# Designing a minibinder against a GAF domain-containing protein

The target is a GAF domain-containing protein from Paenibacillaceae.

Target sequence: MTEDLSLIADVMDRLRAATGVKDIACHRIADGKLIPLLKTETDRLGMERWKQVHADNPVYIRNDSLLTALLERPEVVRLDDVANDPRSQEEFFLFGIDSLMIAPVRRGDEVEGLLIAASIGELHTFTDEEAAAAEELAALLGDR

Starting minibinder: SAMSPTQRIARKLRRKYRLKLGLDYVDVVRFLKKNKGKFSKEEQEAIDYLIELVKRVYGPEEMQ

Co-folded model of the target and the binder:
Amino acid sequence: MTEDLSLIADVMDRLRAATGVKDIACHRIADGKLIPLLKTETDRLGMERWKQVHADNPVYIRNDSLLTALLERPEVVRLDDVANDPRSQEEFFLFGIDSLMIAPVRRGDEVEGLLIAASIGELHTFTDEEAAAAEELAALLGDR
Amino acid sequence: SAMSPTQRIARKLRRKYRLKLGLDYVDVVRFLKKNKGKFSKEEQEAIDYLIELVKRVYGPEEMQ
């Protein structure tokens, strides 16, 4: 996964534009858990508070069946209605997410990060075109 | 894991009042907190859940 924060921010802005979803985040995967890198500043939740909430409520891959499956078979995952999707995880409810799209950032067969679009306060239906855009944008952050 | 009945009610209340009031999430929950007594018992439990989420994510000062 790239360490270039300017590239990550550019990719996140492009995903925001492609989807119309304002809450975009990027995580690195390290030590079996999600590490928050960047998020858009679109509500009262600033980046420092967001990182603190993740530090206080760590997301471990082994405890997250959705992420475990995503790491095994990397693909863009879409949850258009988090509340009614059996794959939903506690952190989606903690942050008040209504709809969610997760694009894996890959290095070969390994997933090293996640590019995430989160609709908070309203539902969003992620189109095939939006999922394809997320896949392409995540590839810019990864390898090959 | 499936969303609990309380979580479902909480989501419906937040979304309803976001649309009705045109406010951000924290301000919607402040409205619900101020008016909690006007809601059903089940809805009051959902409002308490939302208050706790705001405190955990945005900080306890946001619910003063």

All structures and binding effects described here are computed, not measured.

## Y58F

Binder Tyr58, in helix 3, hydrogen-bonds to target Asp43 and rests against Arg44 and Leu45. What does Y58F do to the interaction?

It is predicted to loosen it greatly, leaving no reliable pose. Phenylalanine lacks only the hydroxyl, so that polar group probably helps seat the starting design.

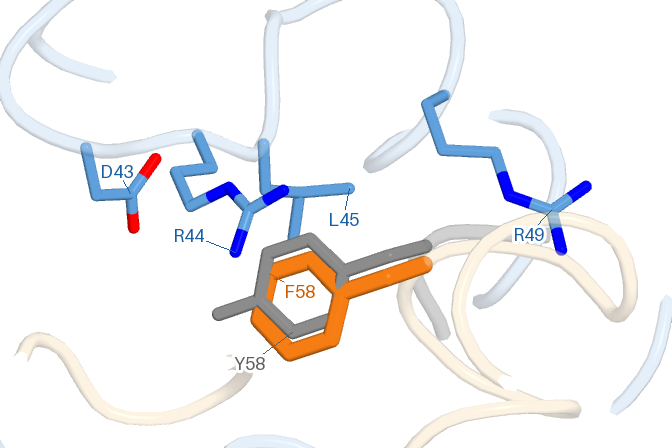
Y58F beside target Asp43, Arg44 and Leu45, with the old side chain gray, the new one orange and target residues blue. Dashes in these pictures mark polar contacts in a single prediction; some don't hold up in repeat predictions, and the text doesn't count them.

## R11Q

Binder Arg11, in helix 1, touches target Ala83 and forms a salt bridge with Asp98. Does R11Q make the binder stickier?

Yes, much stickier in the prediction, and this variant becomes the working design. Gln11 lies against target Ala83 and Gly96 and hydrogen-bonds to the Ile97 backbone, while binder Ser1 gains backbone hydrogen bonds. A shorter, neutral amide may fit better between the neighboring binder arginines.

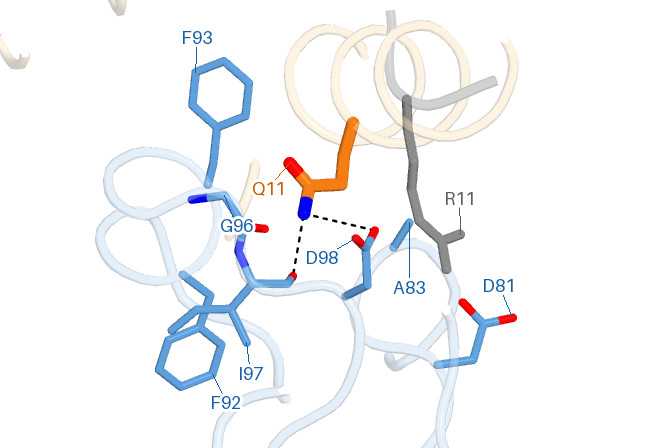
R11Q near target Ala83, Gly96, Ile97 and Asp98.

## R8N

Binder Arg8, in helix 1, hydrogen-bonds to the backbone of target Ala83 and Asp85. Does R8N improve recognition?

No, predicted recognition worsens sharply. Asn8 keeps only the Ala83 bond, and binder Ser1 loses some of its hold. Asparagine is probably too short to bridge both sites.

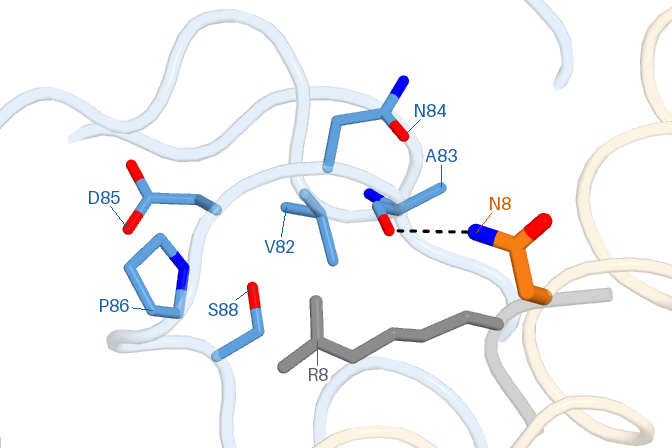
R8N near target Ala83 and Asp85.

## R8Y and D24Q

R8Y replaces the same arginine, while D24Q changes a binder loop aspartate that pairs with target Arg44 but lies near the like-charged Asp43. What happens to the interaction?

It loosens greatly in the model. Tyr8 rests on target Ala83 without arginine's hydrogen bonds, and Gln24 only grazes Thr42. Either lost attachment could be responsible.

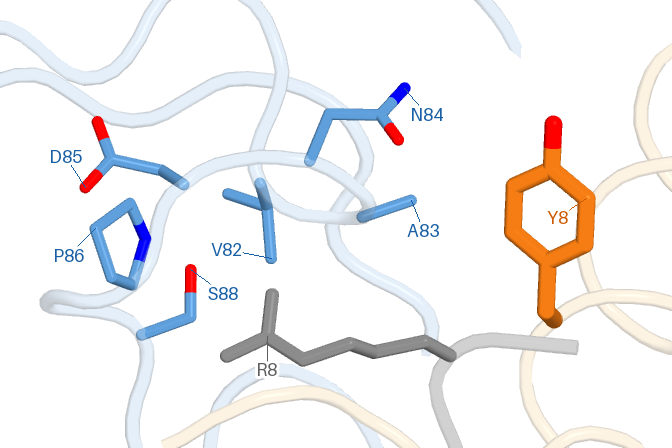
R8Y near target Ala83 and Asp85.

## Q7T and R8Q

Binder Gln7, in helix 1, leans on target Phe93, next to the backbone-binding Arg8. Do Q7T and R8Q make the binder stickier?

No, it is predicted to be far less sticky. Thr7 gains a hydrogen bond to target Glu90, but Gln8 scarcely reaches Ala83. The effects are not separated, though every replacement of Arg8 is consistent with a need for its reach and hydrogen-bond donors.

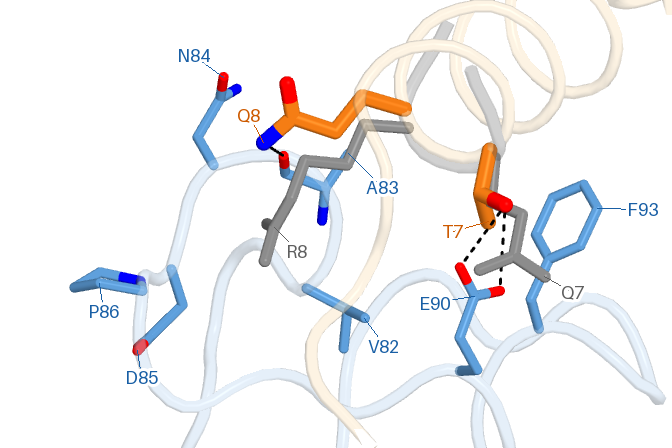
Q7T and R8Q near target Ala83, Asp85, Glu90 and Phe93.

## S1H and M3Y

In the binder's opening loop, Ser1 makes backbone hydrogen bonds with target Asn63, Gln89 and Glu90. Met3 nestles against Val82, Ser88, Gln89 and Phe93. Do S1H and M3Y improve recognition?

No, modelled recognition worsens. His1 bonds instead to the backbone of target Pro86 and Ser88, while Tyr3 leaves Val82 and reaches Ala83 and the Phe93 backbone. The rings may displace the loop, and binder Arg8 also loses its bond to target Asp85.

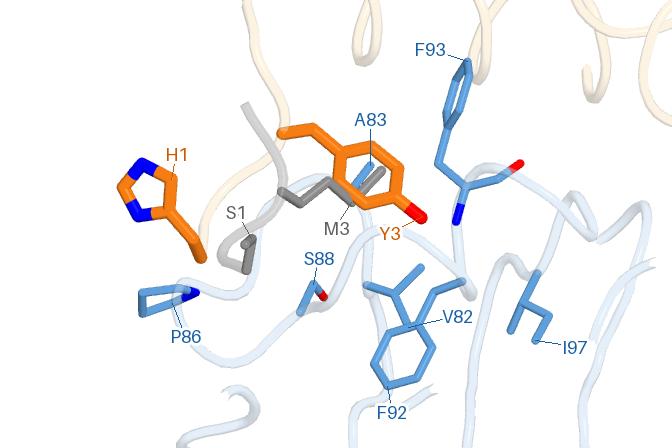
S1H and M3Y near target Val82, Pro86, Ser88 and Phe93.

## A2K and Q7M

Binder Ala2 brushes target Ser88, Gln89 and Glu90, and Gln7 touches Phe93. What do A2K and Q7M do to the interaction?

Nothing notable is predicted, so the working design stays. Lys2 remains peripheral, and Met7 lies against target Glu90 and Phe93, suggesting that position 7 does not need an amide.

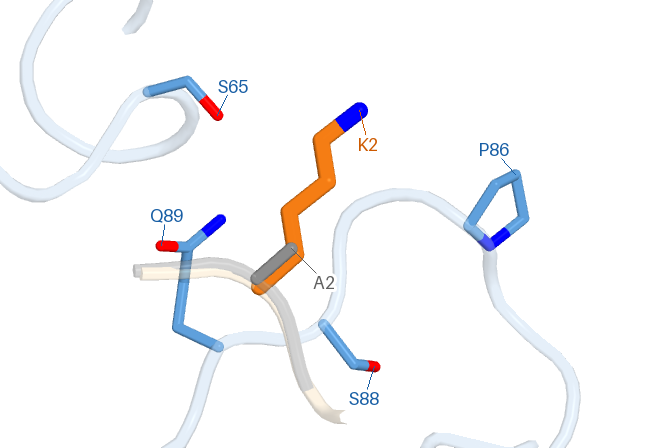
A2K near target Ser65, Pro86, Ser88 and Gln89.

## R15W and D27S

Binder Arg15, in helix 1, pairs with target Asp98 and lies along Gly121, Glu122 and Leu123. Binder Asp27, in helix 2, pairs with target Arg44. Do R15W and D27S make the binder stickier?

No, predicted binding falls steeply, and no dependable pose emerges. Both mutations remove a charge that complements the target, so either or both could explain it.

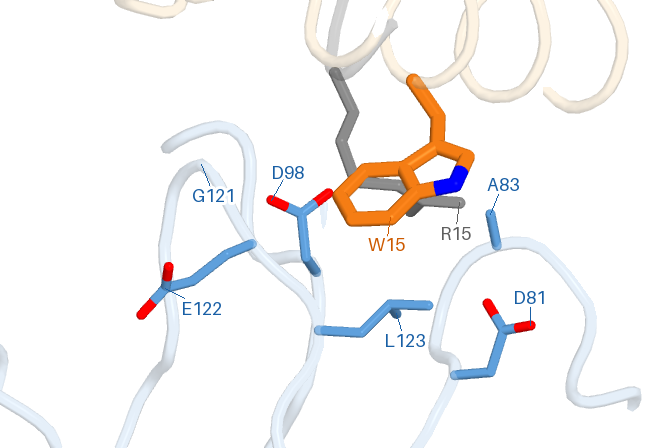
R15W near target Asp98, Gly121, Glu122 and Leu123.

## S1E and Q7A

Binder Ser1 holds target Asn63, Gln89 and Glu90 through its backbone, and Gln7 meets Phe93. Do S1E and Q7A improve recognition?

No, computed recognition is about the same, and neither is kept. Glu1 has no lasting contact and Ala7 only skims target Phe93, which binder Arg8 and Gln11 now touch. Ser1's bonds therefore seem dispensable.

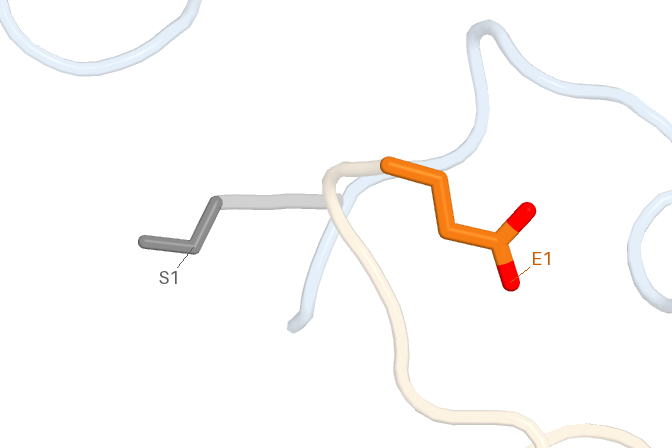
S1E, with the old binder laid onto the new pose and no target residue close enough to draw.

## E61D

Binder Glu61, in the loop after helix 3, grazes target Arg49. What does E61D do to the interaction?

It holds about steady in the prediction, and the working design is unchanged. Asp61 makes no persistent contact, but there was probably little to lose.

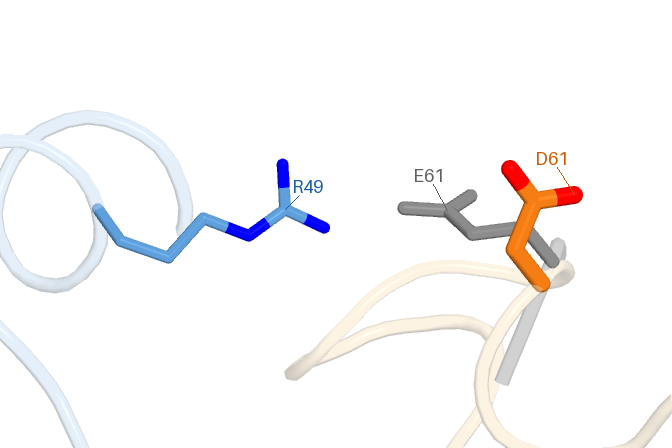
E61D near target Arg49.

## A2K and M3L

Binder Ala2 sits at the interface's edge, while Met3 fits between target Val82, Ser88, Gln89 and Phe93. Do A2K and M3L make the binder stickier?

No, it is expected to be far less sticky, with no trustworthy pose. A2K was tolerated alongside Q7M, so suspicion falls on the branched leucine or on the combination.

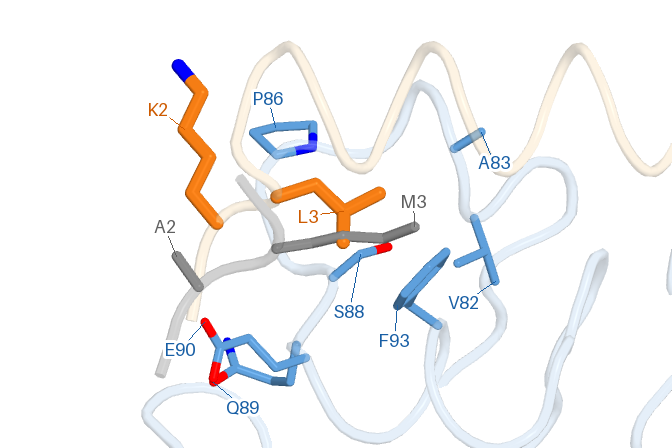
A2K and M3L laid onto the earlier design's pose, near target Val82, Ser88, Gln89 and Phe93.

## R18A and Y49F

Binder Arg18, in helix 1, touches target Gly121, and binder Tyr49, in helix 3, just reaches target Phe93. Do R18A and Y49F improve recognition?

Yes, predicted recognition improves, and both enter the working design. The new residues make only faint contact with those same partners, while binder Arg14 gains a hydrogen bond to the target's Phe93 backbone. The contacts do not clearly explain the gain or assign it to either mutation.

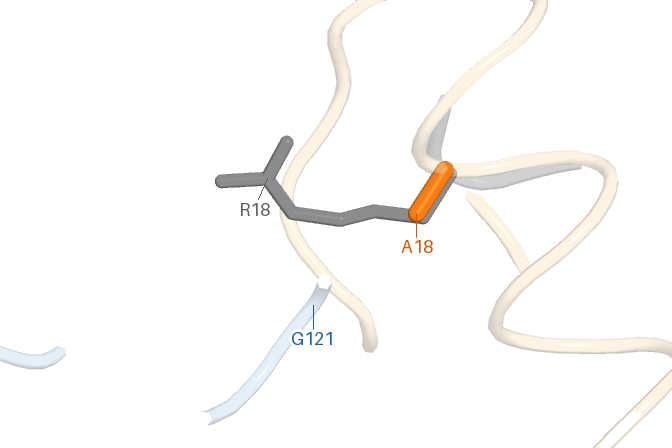
R18A near target Gly121.

## L53F

Binder Leu53, in helix 3, sits against target Phe93 and Leu94. What does L53F do to the interaction?

It is predicted to loosen it greatly. Phe53 keeps both partners, but binder Gln11 and Tyr25 lose hydrogen bonds to target Asp98, and Arg14 loses its bond to Phe93. The larger ring may push the surrounding interface out of position.

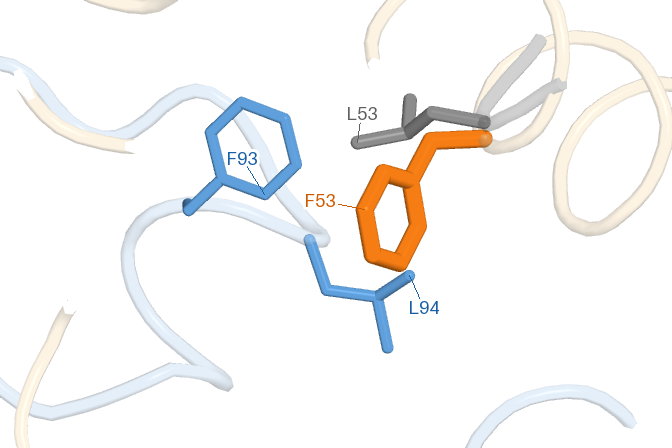
L53F against target Phe93 and Leu94.

## L19Q and L53F

Binder Leu19, in helix 1, brushes target Gly121 and Glu122, and Leu53 meets Phe93 and Leu94. Does pairing L19Q with L53F make the binder stickier?

No, it is far less sticky in the model. Gln19 stays marginal, and the same hydrogen bonds disappear, although binder Arg14 gains a salt bridge with target Asp98. Phe53 is the likely cause, given its effect alone.

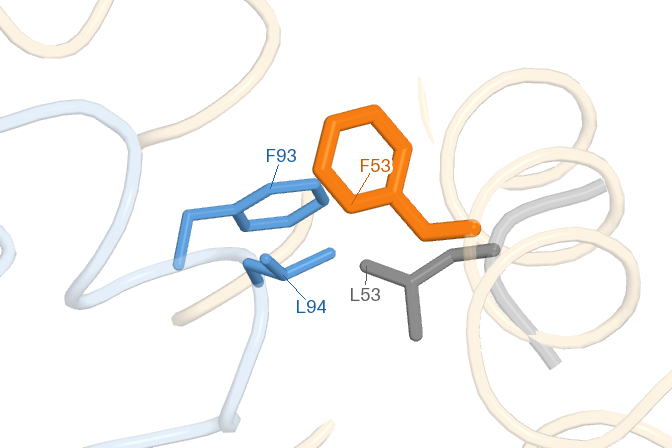
L53F, made with L19Q, beside target Phe93 and Leu94.

## E45A and L53F

Binder Glu45, in helix 3, has no regular target partner, unlike Leu53 on Phe93 and Leu94. Do E45A and L53F improve recognition?

No, predicted recognition is much worse. Ala45 stays clear of the target, and Phe53 also reaches Phe95, but binder Gln11 again loses hydrogen bonding. Extra hydrophobic contact apparently cannot offset the ring's bulk.

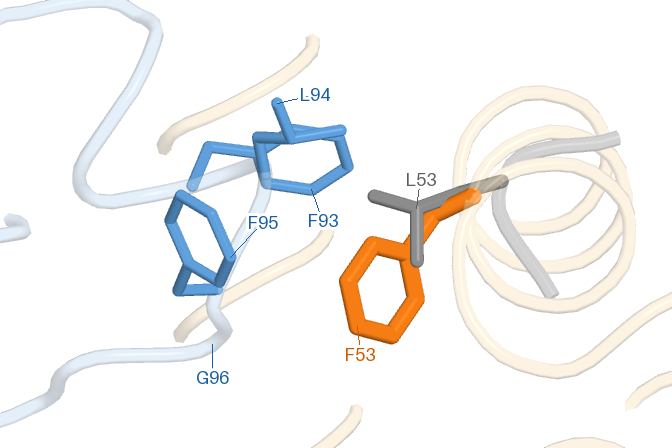
L53F, made with E45A, beside target Phe93, Leu94 and Phe95.

## M3L

Binder Met3 spans target Val82, Ser88, Gln89 and Phe93 and shares a backbone hydrogen bond with Ser88. What does M3L alone do to the interaction?

It loosens the modelled interaction. Leu3 still touches target Ser88 and Phe93 but loses the rest. Methionine's long, flexible chain probably fits here better than leucine's branch or tyrosine's ring.

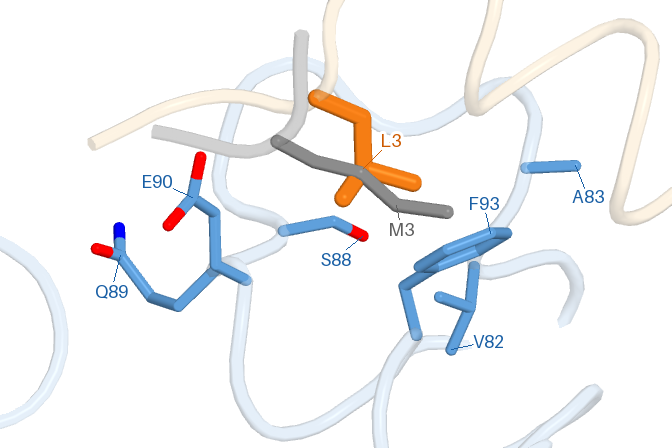
M3L near target Val82, Ser88, Gln89 and Phe93.

## Y25R and L53A

Binder Tyr25, in helix 2, lies against target Gly96, Ile120 and Gly121 and hydrogen-bonds to Asp98 and the Gly121 backbone. Binder Leu53 covers target Phe93 and Leu94. Do Y25R and L53A make the binder stickier?

Yes, it is predicted to be stickier, and both join the working design. Arg25 rests on target Phe95 and hydrogen-bonds to the backbone of Leu94 and Phe95, while Ala53 touches only Phe93. Alanine may make room for the arginine, though neither is tested alone. Binder Gln11 loses its Asp98 bond here too, so that loss cannot by itself explain the Phe53 results.

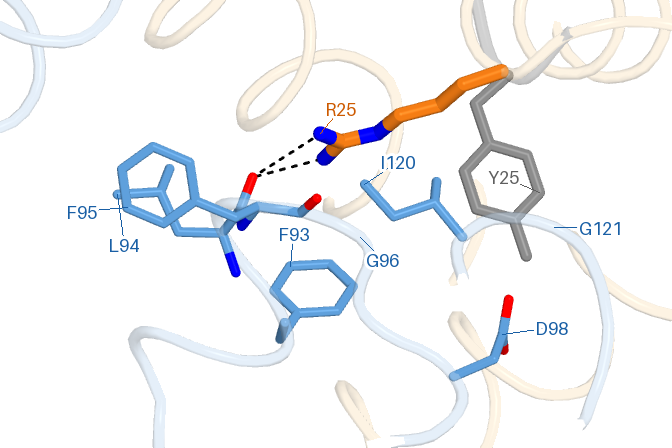
Y25R near target Leu94, Phe95, Gly96 and Asp98.

## L19H

Binder Leu19 only skims target Gly121 and Glu122. Does L19H improve recognition?

No, predicted recognition is essentially unaffected, and leucine stays. His19 finds no stable partner, as suits a position on the rim.

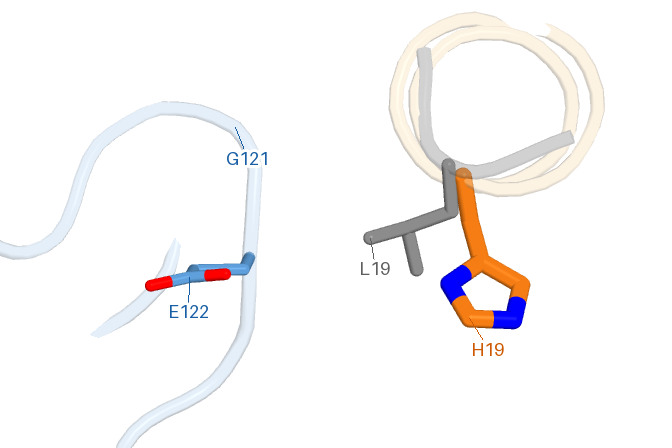
L19H near target Gly121 and Glu122.

## A2K and R56I

Binder Ala2 brushes target Ser88 through Glu90. Binder Arg56, in helix 3, hydrogen-bonds to target Asn57 and leans on Leu94. What do A2K and R56I do to the interaction?

The computed interaction changes little, and neither is kept. Lys2 remains peripheral. Ile56 keeps target Leu94 and bonds through its backbone to Arg49, perhaps offsetting the lost Asn57 bond.

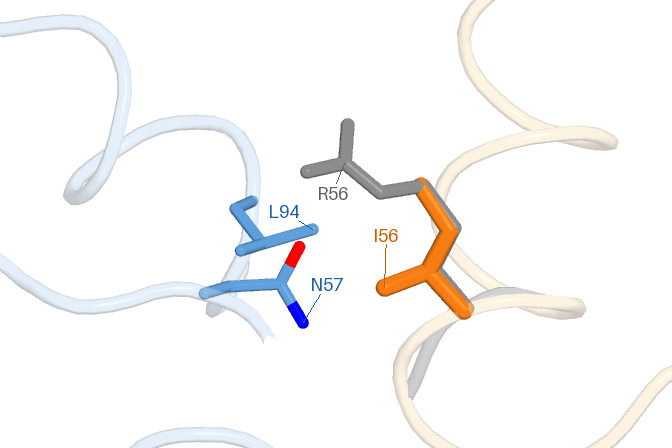
R56I near target Asn57 and Leu94.

## The final design

The best design carries R11Q, R18A, Y25R, Y49F and L53A. It is predicted to bind far better than the start, with a confidently modelled interface.

Final sequence: SAMSPTQRIAQKLRRKYALKLGLDRVDVVRFLKKNKGKFSKEEQEAIDFLIEAVKRVYGPEEMQ

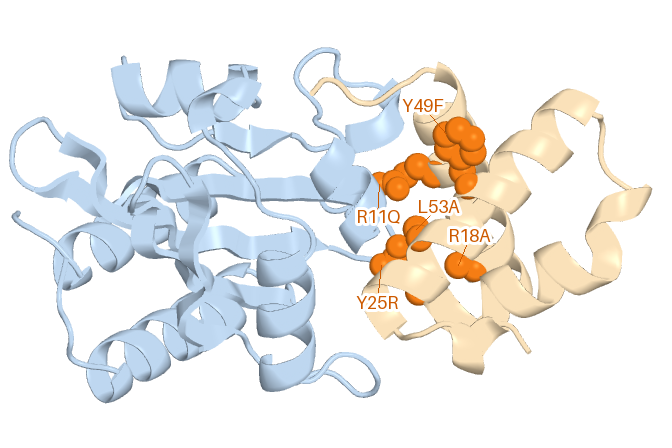
The final complex, with the target pale blue, the binder pale orange and side chains that differ from the start as orange spheres.

## What this target wants from a binder

The predictions favor hydrogen bonds to the target's backbone: binder Arg8 to Ala83 and Asp85, Gln11 to Ile97, Arg14 to Gly96, and Arg25 to Leu94 and Phe95. Around target Phe93, they favor a flexible methionine at binder position 3 and a small side chain at 53, at least alongside Arg25.

The favored designs also match charges, with binder Arg14 and Arg15 facing target Asp98, and binder Asp24, Asp27 and Glu62 facing target Arg44, although none of these is tested alone. They keep tyrosine at binder position 58.

The predictions argue against replacing binder Arg8 or Met3, putting phenylalanine at 53 or 58, or removing the charges at 15 and 27 together. Binder positions 1, 2, 7, 19, 56 and 61 appear more forgiving.